# Side-chain swaps in an antibody Fv against a Rhodobacterales acylphosphatase

The target is acylphosphatase from Rhodobacterales, possibly a single domain of it: MTRAADPDPFRPAGAVPLLITGSLADDGFLDWIRHRAGVLDLQAEIRRLSPTAIRVTVAGPDPLIWAMEAACSLGPAGVLVEDIAREPRQ

The starting Fv, numbered sequentially along each chain: VH: QVQLKQSGPGLVQPSQSLSITCTVSGFSLTTSMIHWVRQSPGKGLEWLGVIAAKDFTEYNTPFTSRLSINKDNSKSQVFFKMNSLQSNDTAIYYCARTSQEEGMIMDYWGQGTLVTVSA VL: DILLTQSPVILSVSPGERVSFSCRASQSVTSLLHWYQQRTNGSPRLLIKYATTLADGIPSRFSGSGSGTDFTLSINSVESEDIADYYCQQNYDFPLTFGAGTKLELK

Predicted starting complex, target first:
């Protein structure tokens, strides 16, 4: 019931930056990622870095973040995901 | 129709390995995750681990040194292997699915495999 | 590990009665609490997901409520086919954990 739509101005606790790399230029892929995070009720910030790299920062329970990573590692039709990894904290 | 069928029951000697195959139908292993859960009189239902993609796995901490979960998408099979069994590993072992639309809940379960570790 | 404590251990009721099953978590799991039914010699069957949502094919006599640490599964009119063990499970933190169960029996 508690809505996780309250953005922390710096970073939500437990936020995990995921770096997705591959052939990711498909325009629908960002919407697919957003939809997946919504289904899992995760807070997500999505930033396309290039046609081959997208950063997704997710916050929520660890098993749901794990499920998000798993889904992204498979990806939808139209992209080729070659790797997904948790980035170190900057 | 979604089904998970497990290889049959086993009698295992102490210190030996357990292998169970979970064969799925009615859905694709490329869009789902398979959990392993065991059930014993002493500990009830105990989550052991999960596999999504090849080498994308998570294990319950006490089992990380002796459990491996693998899969073959083309054969629709998931393989459970646990080493160094002892008598307290006697249990019914289940495979169970999480669909791609769910977050780590188990909507369909295999029939279970009774594994007995002799004393 | 998040401990799920189910009470009572056994519920004995007459057909047609309302029953409630309790599950308490050792810390908040938000709404990430799920219920399973297991009949004798059967595999677990998902009943309720995310505390309150009926799983596909589950009769409407089943319902779930609660959030945080205190959760309830209810059957508003028990039928003989409801004789089973009932388990709660959380997916808020690894490892995923289950309660020890509540046995429902008639009379």
């Amino acid at each position: 019931m508690t809505r996780a739509a309250d953005p922390d101005p710096f970073r939500p606790a437990g936020a995990v930056p995921l770096l997705i790399t591959g052939s990711l230029a498909d325009d629908g892929f960002l919407d697919w990622i957003r939809h997946r995070a919504g289904v899992l009720d995760l807070q997500a910030e999505i930033r396309r870095l290039s046609p081959t790299a997208i950063r997704v920062t997710v916050a929520g329970p660890d098993p749901l973040i794990w499920a998000m990573e798993a889904a992204c590692s498979l990806g939808p039709a139209g992209v080729l995901v070659e790797d997904i990894a948790r980035e170190p904290r900057q | 129709q979604v089904q998970l069928k497990q290889s049959g029951p086993g009698l295992v000697q102490p210190s030996q390995s357990l292998s169970i195959t979970c064969t799925v139908s009615g859905f694709s292993l490329t869009t789902s995750m398979i959990h392993w859960v065991r059930q014993s009189p002493g500990k009830g239902l105990e989550w052991l681990g999960v596999i999504a993609a090849k080498d994308f796995t998570e294990y319950n901490t006490p089992f990380t040194s002796r459990l491996s979960i693998n899969k073959d998408n083309s054969k629709s099979q998931v393989f459970f292997k646990m080493n160094s069994l002892q008598s307290n590993d006697t249990a019914i072992y289940y495979c169970a699915r999480t669909s791609q639309e769910e977050g780590m809940i188990m909507d369909y379960w295999g029939q279970g495999t009774l594994v007995t570790v002799s004393a | 590990d998040i401990l799920l404590t189910q009470s009572p251990v056994i519920l004995s009721v007459s057909p047609g009665e309302r029953v409630s099953f309790s599950c308490r978590a050792s810390q908040s799991v938000t709404s990430l609490l799920h219920w399973y039914q297991q009949r004798t010699n059967g595999s677990p069957r998902l009943l309720i997901k995310y505390a309150t949502t009926l799983a596909d094919g589950i009769p409407s006599r089943f319902s779930g409520s609660g959030s945080g640490t205190d959760f309830t599964l209810s059957i508003n009119s028990v039928e003989s086919e409801d004789i089973a063990d009932y388990y709660c499970q959380q997916n808020y933190d690894f490892p995923l954990t289950f309660g020890a169960g509540t046995k429902l029996e008639l009379k």

All structures and binding outcomes here are computed predictions, and none comes from a laboratory measurement.

## Around target P63, L64 and W66

Q: The first trial makes the heavy-chain swap G103H, in CDR-H3. What happens to binding?

A: The swap is expected to reduce affinity, so the starting design remains the template, the best design so far. G103 only grazes target L40 and L64. Histidine rests against L40 and hydrogen bonds to target R36, while heavy-chain M33 picks up target A70. Added contacts need not pay, perhaps because the loop relies on glycine's small size or flexibility.

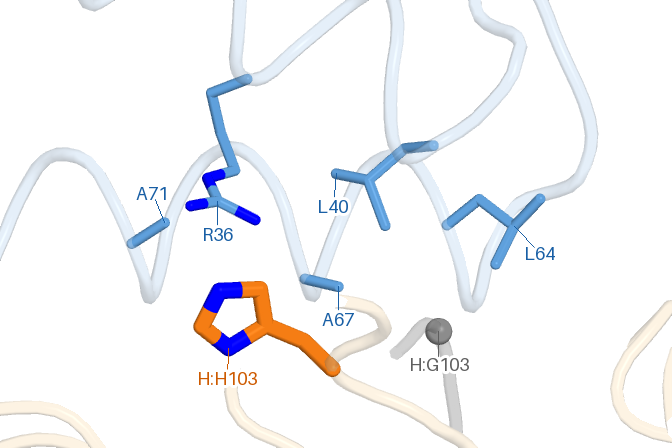
Heavy-chain G103H near target R36, L40 and L64, with the old side chain in gray, the new one in orange and target residues in blue. Dashes in these pictures mark polar contacts in a single prediction; some don't hold up in repeat predictions, and the text doesn't count them.

Q: How does light-chain N91F, in CDR-L3, compare with the template?

A: A large loss of affinity is expected, and the swap is dropped. N91 lies at the edge of contact with target P61, P63 and L64. With phenylalanine, the complex cannot be placed with confidence. A light touch does not guarantee spare room, and the ring may simply be too big.

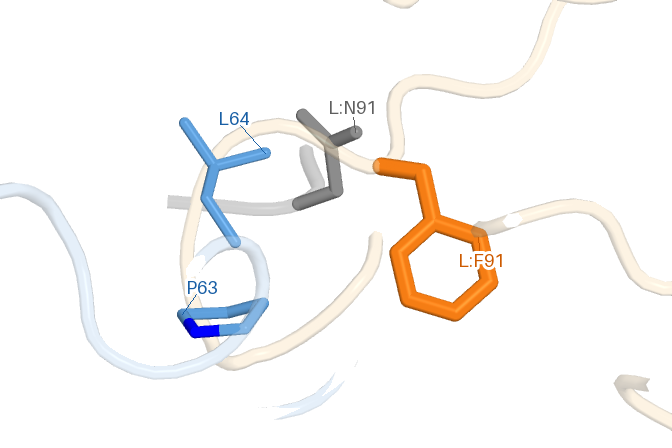
Light-chain N91F beside target P63 and L64.

Q: What follows from heavy-chain V50Y, in CDR-H2?

A: Tyrosine is expected to reduce affinity sharply, so valine stays. V50 sits against target W66, whereas the variant has no reliable modelled arrangement. Aromatic rings often pair well, but this one may crowd the space that the tryptophan occupies.

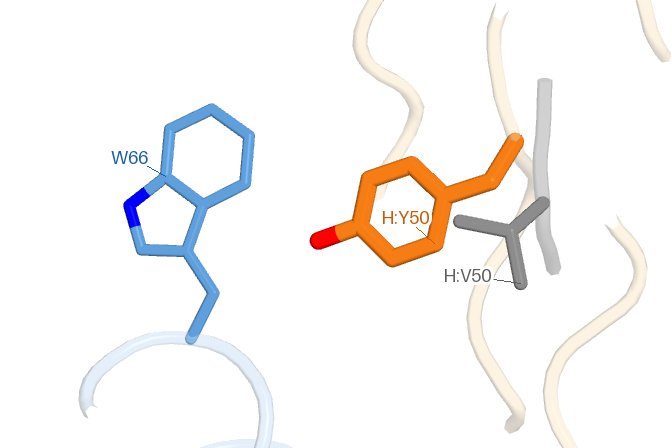
Heavy-chain V50Y next to target W66.

Q: And light-chain F94Q, in CDR-L3?

A: Expected affinity falls steeply, and the template is unchanged. F94 lies across target D62, P63 and W66, at the start of a helix. The glutamine variant yields no dependable binding geometry, which suggests that a polar amide is a poor substitute for a broad ring against proline and tryptophan.

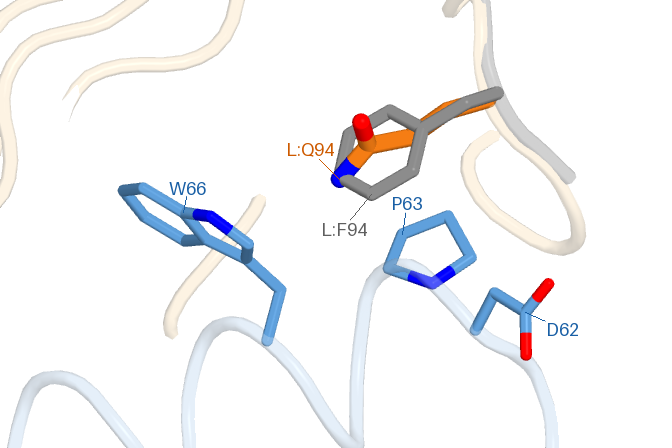
Light-chain F94Q, laid onto the earlier design's pose, with target D62, P63 and W66.

## Target R36 and the P61 loop

Q: The next trial is heavy-chain Q100R, in CDR-H3. Does it alter binding?

A: Affinity is expected to stay about the same, and the template keeps glutamine. Both residues hydrogen bond to target R36 through their own backbone. Arginine also reaches target W32, A71 and L74 and hydrogen bonds to the backbone of G75, while heavy-chain E101 settles against R36. The cost of immobilizing a long, charged side chain may cancel these gains.

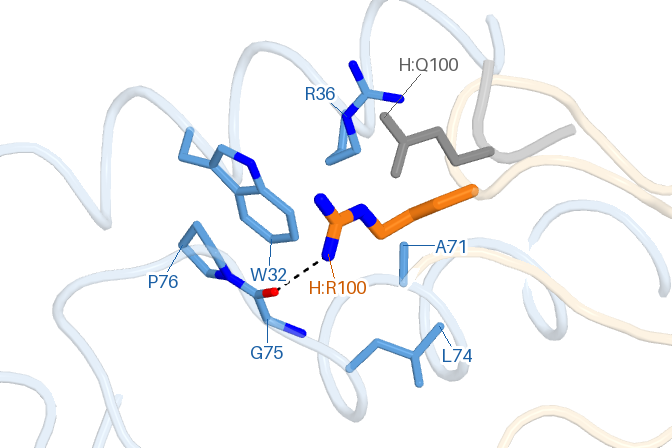
Heavy-chain Q100R among target W32, R36, A71, L74 and G75.

Q: What does light-chain Y92F, in CDR-L3, do?

A: No real change in affinity is expected, so tyrosine is retained. Either ring lies against target P61, in the loop preceding the W66 helix. Proline rings nest well on aromatic faces, and the tyrosine hydroxyl appears to add little.

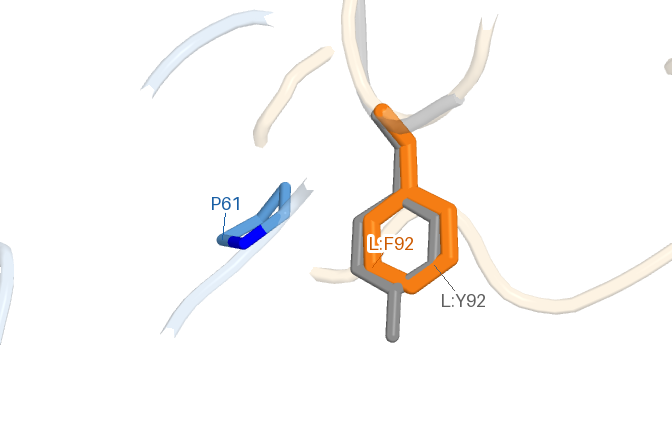
Light-chain Y92F with target P61.

Q: How does light-chain L32R, in CDR-L1, fare?

A: It is expected to reduce affinity greatly and is set aside. L32 touches target P61 and L64. Arginine keeps both contacts and adds a salt bridge to target D41 and a hydrogen bond to that residue's backbone. The contacts alone do not explain the loss; a larger side chain may fit this nonpolar patch less well than leucine.

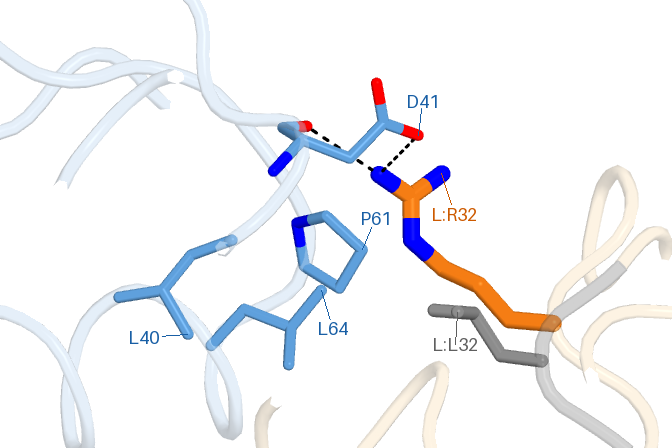
Light-chain L32R with target D41, P61 and L64.

Q: Back in CDR-L3, what comes of light-chain N91D?

A: This swap is expected to enhance affinity, and the variant becomes the template. Aspartate skims target P61, P63 and L64 just as asparagine does, so no new contact accounts for the gain. It keeps nearly the same shape, and its charge might help the loop settle, though that is a guess.

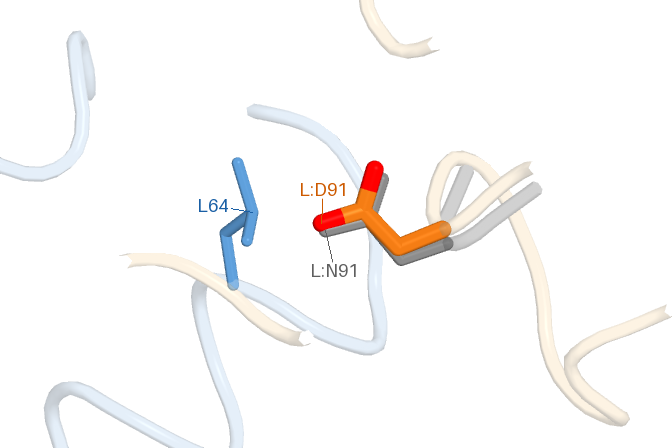
Light-chain N91D near target L64.

Q: With light-chain D91 in place, what is the effect of its neighbor's swap, Y92L?

A: Leucine is expected to reduce affinity, so light-chain Y92 stays. Both residues touch target P61. Since phenylalanine is tolerated here, the likely requirement is a flat aromatic face for the proline, which branched leucine cannot offer.

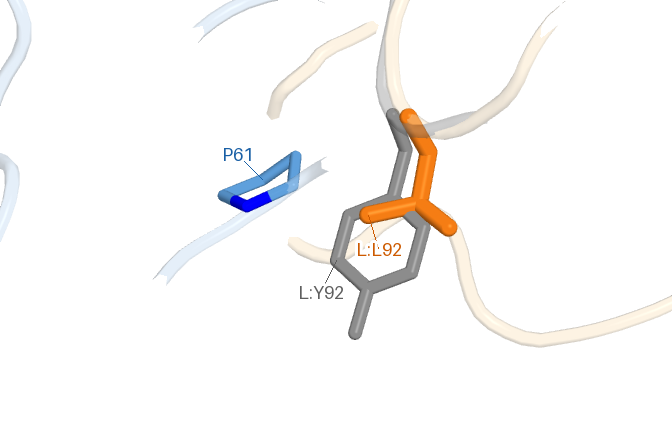
Light-chain Y92L with target P61.

## Along the W66 helix and beside L40

Q: What does the trial of heavy-chain M104F, in CDR-H3, show?

A: A large drop in affinity is expected, and methionine is kept. In the template, M104 fits against target P63 and W66. Phenylalanine holds both and adds target A67, but heavy-chain M33 loses its own contact with A67. A rigid ring may disturb a snug arrangement that flexible methionine can adapt to.

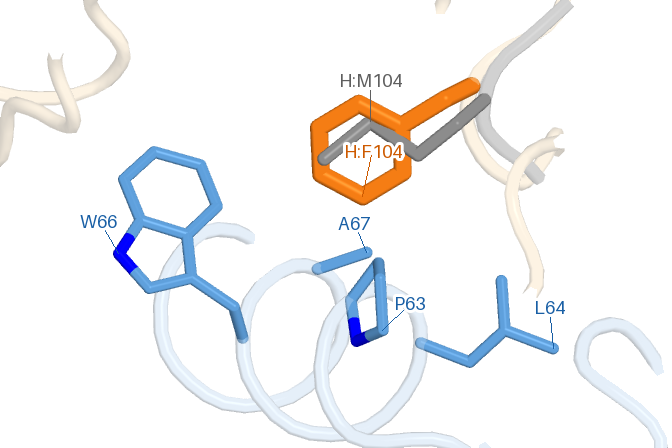
Heavy-chain M104F against target P63, W66 and A67.

Q: Where does heavy-chain F56I, in CDR-H2, leave the design?

A: Expected affinity is essentially level, and the template stands. F56 now spans target W66, E69, A70 and S73 along one face of the helix. Shorter isoleucine keeps only W66 and A70, and heavy-chain M33 again lets go of target A67. Nonpolar contact with W66 and A70 seems sufficient here, without an aromatic ring.

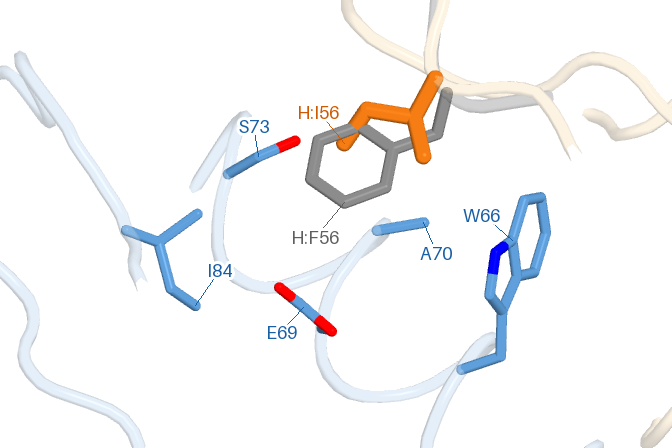
Heavy-chain F56I with target W66, E69, A70 and S73.

Q: Returning to CDR-H3, how does heavy-chain G103Q turn out?

A: Glutamine is expected to reduce affinity and is not carried forward. It makes firm contact with target L40 and L64, which glycine only brushes. As with histidine, more contact accompanies a poorer prediction. The loop may need glycine's freedom, or a polar group may sit badly beside these leucines.

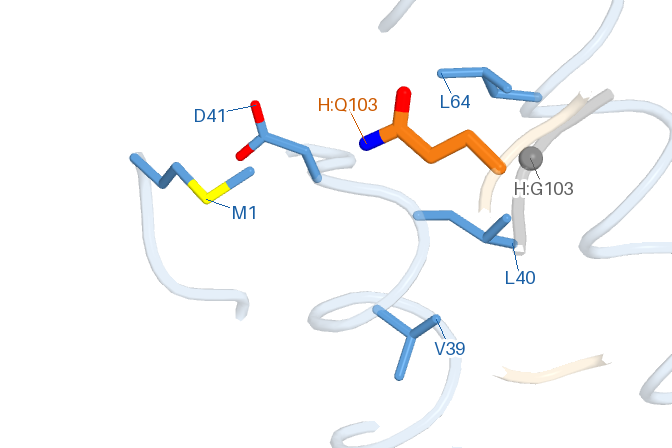
Heavy-chain G103Q near target V39, L40 and L64.

Q: What about light-chain L32F, in CDR-L1?

A: Here affinity is expected to fall a long way, so leucine remains. Phenylalanine meets the same target residues, P61 and L64. Because a charged and a nonpolar replacement both do badly, size and shape probably matter more than polarity at this position.

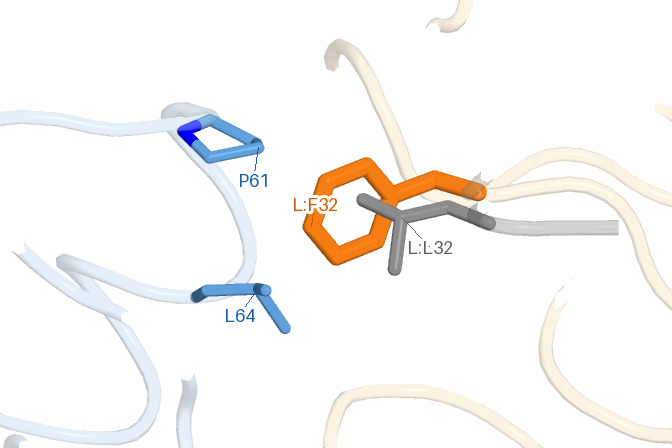
Light-chain L32F with target P61 and L64.

Q: The next trial makes heavy-chain F56M, in CDR-H2. What results?

A: Methionine is expected to enhance affinity, and it joins light-chain D91 in the new template. It touches target W66, E69 and A70, giving up only phenylalanine's contact with S73. An unbranched, flexible chain may follow the helix surface more closely than a ring, while reaching E69, which isoleucine misses.

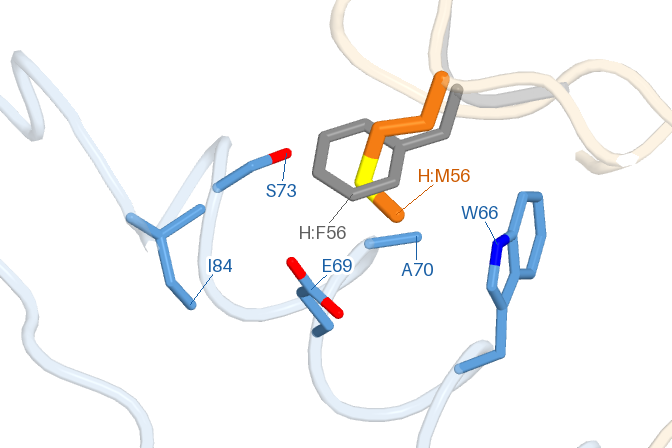
Heavy-chain F56M with target W66, E69, A70 and S73.

## The CDR-H3 and CDR-L3 loops

Q: How does heavy-chain E102M, in CDR-H3, affect this template?

A: The expectation is reduced affinity, and glutamate is retained. Neither residue makes a lasting contact with the target, so direct interactions offer no explanation. Glutamate might support the loop's shape or suit an exposed position better than a greasy side chain does.

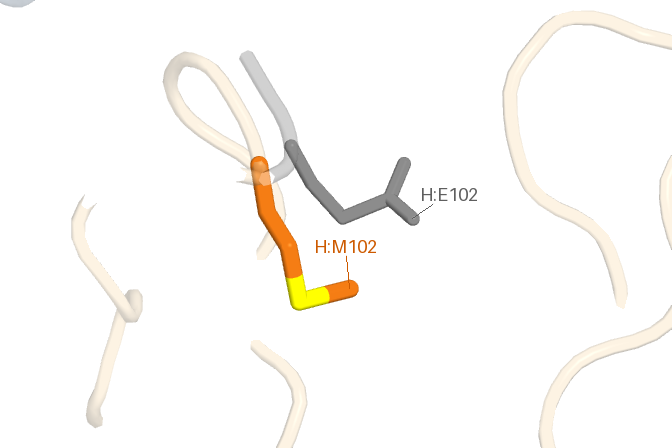
Heavy-chain E102M, with no target residue close enough to be drawn.

Q: In the same loop, what does heavy-chain Q100M bring?

A: It is expected to leave affinity much as it is, and the template does not change. The hydrogen bond from this position's backbone to target R36 survives. Glutamine, arginine and methionine all perform alike, which fits a contact that does not depend on the side chain.

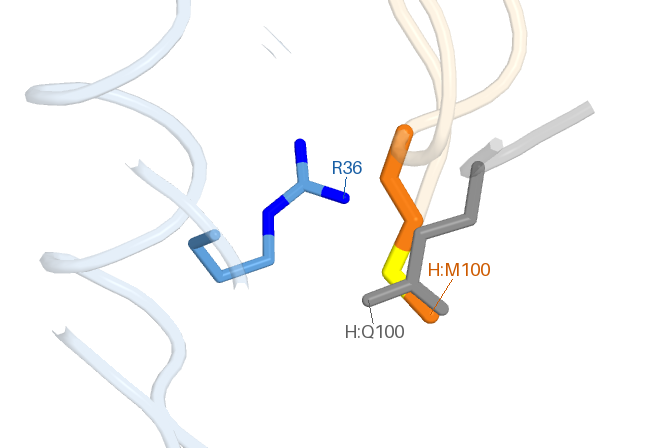
Heavy-chain Q100M beside target R36.

Q: What is the outcome of light-chain D91W, in CDR-L3?

A: Tryptophan is expected to reduce affinity severely, so aspartate stays. D91 lightly touches target P61, P63 and L64, whereas the much larger tryptophan manages only a faint contact with P63. Together with the phenylalanine trial, this points to a site with little room for a ring.

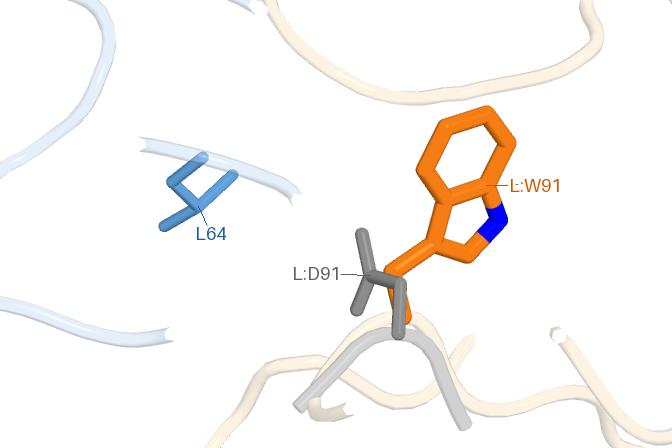
Light-chain D91W near target L64.

Q: And how does light-chain F94D, also in CDR-L3, compare?

A: Lower affinity is expected, and the swap is discarded. F94 covers target D62, P63 and W66. Aspartate keeps P63, loses W66 and puts a negative charge close to that of D62. Repulsion may contribute, but neutral glutamine does even worse in its trial, so losing the ring is the likelier shared cause.

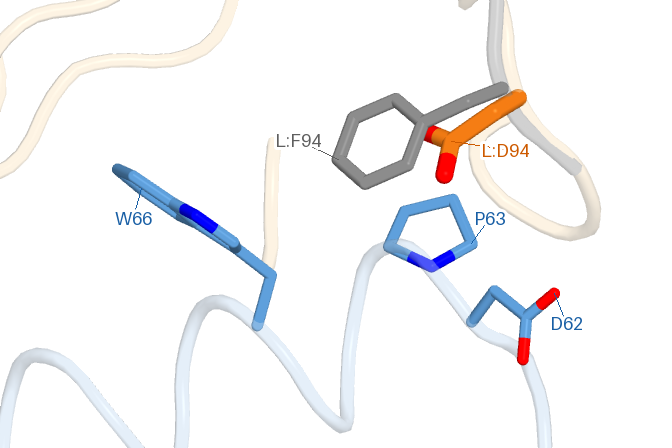
Light-chain F94D with target D62, P63 and W66.

## The whole interface

The best design overall carries light-chain N91D and heavy-chain F56M. It is expected to bind more tightly than the starting design, and its interface is predicted with confidence.

Its sequence is: VH: QVQLKQSGPGLVQPSQSLSITCTVSGFSLTTSMIHWVRQSPGKGLEWLGVIAAKDMTEYNTPFTSRLSINKDNSKSQVFFKMNSLQSNDTAIYYCARTSQEEGMIMDYWGQGTLVTVSA VL: DILLTQSPVILSVSPGERVSFSCRASQSVTSLLHWYQQRTNGSPRLLIKYATTLADGIPSRFSGSGSGTDFTLSINSVESEDIADYYCQQDYDFPLTFGAGTKLELK

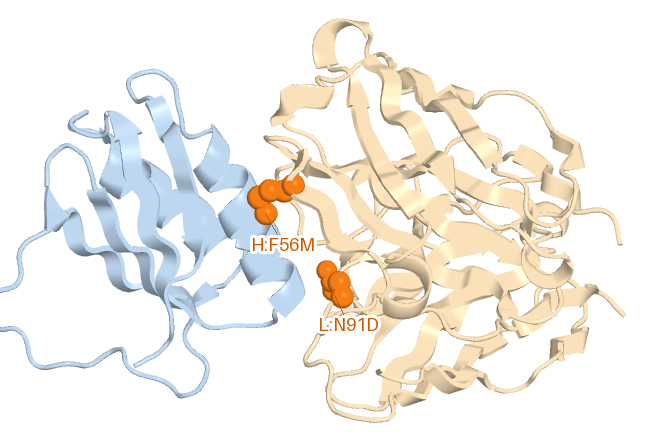
The final complex, with the target in pale blue, the binder in pale orange and the side chains that differ from the start as orange spheres.

What, then, does this target want? The predictions favor close, mostly nonpolar packing around target W66 and P63. Heavy-chain M33, V50, A52, M56, E58 and M104 and light-chain F94 surround W66, while heavy-chain M104 and light-chain F94 and L96 meet P63. Among the residues tried, the heavy chain does best with compact valine at 50 and flexible methionine at 56 and 104. The light chain does best with phenylalanine at 94, an aromatic ring at 92 against target P61, leucine at 32 against P61 and L64, and small aspartate at 91.

Polar contacts complete the modelled interface. Target R36 forms a salt bridge with heavy-chain E101 and a hydrogen bond with the backbone of heavy-chain Q100, whose side chain can vary. Heavy-chain K54 hydrogen bonds to the backbones of target S73 and V81, although no trial tests K54 or E101.

The predictions argue against aromatic rings at heavy-chain 50 and 104 or light-chain 32 and 91, against arginine at light-chain 32, and against polar replacements for light-chain F94. They also favor leaving heavy-chain E102 and G103 alone. Throughout, a side chain that fits its space appears to count for more than one that adds contacts.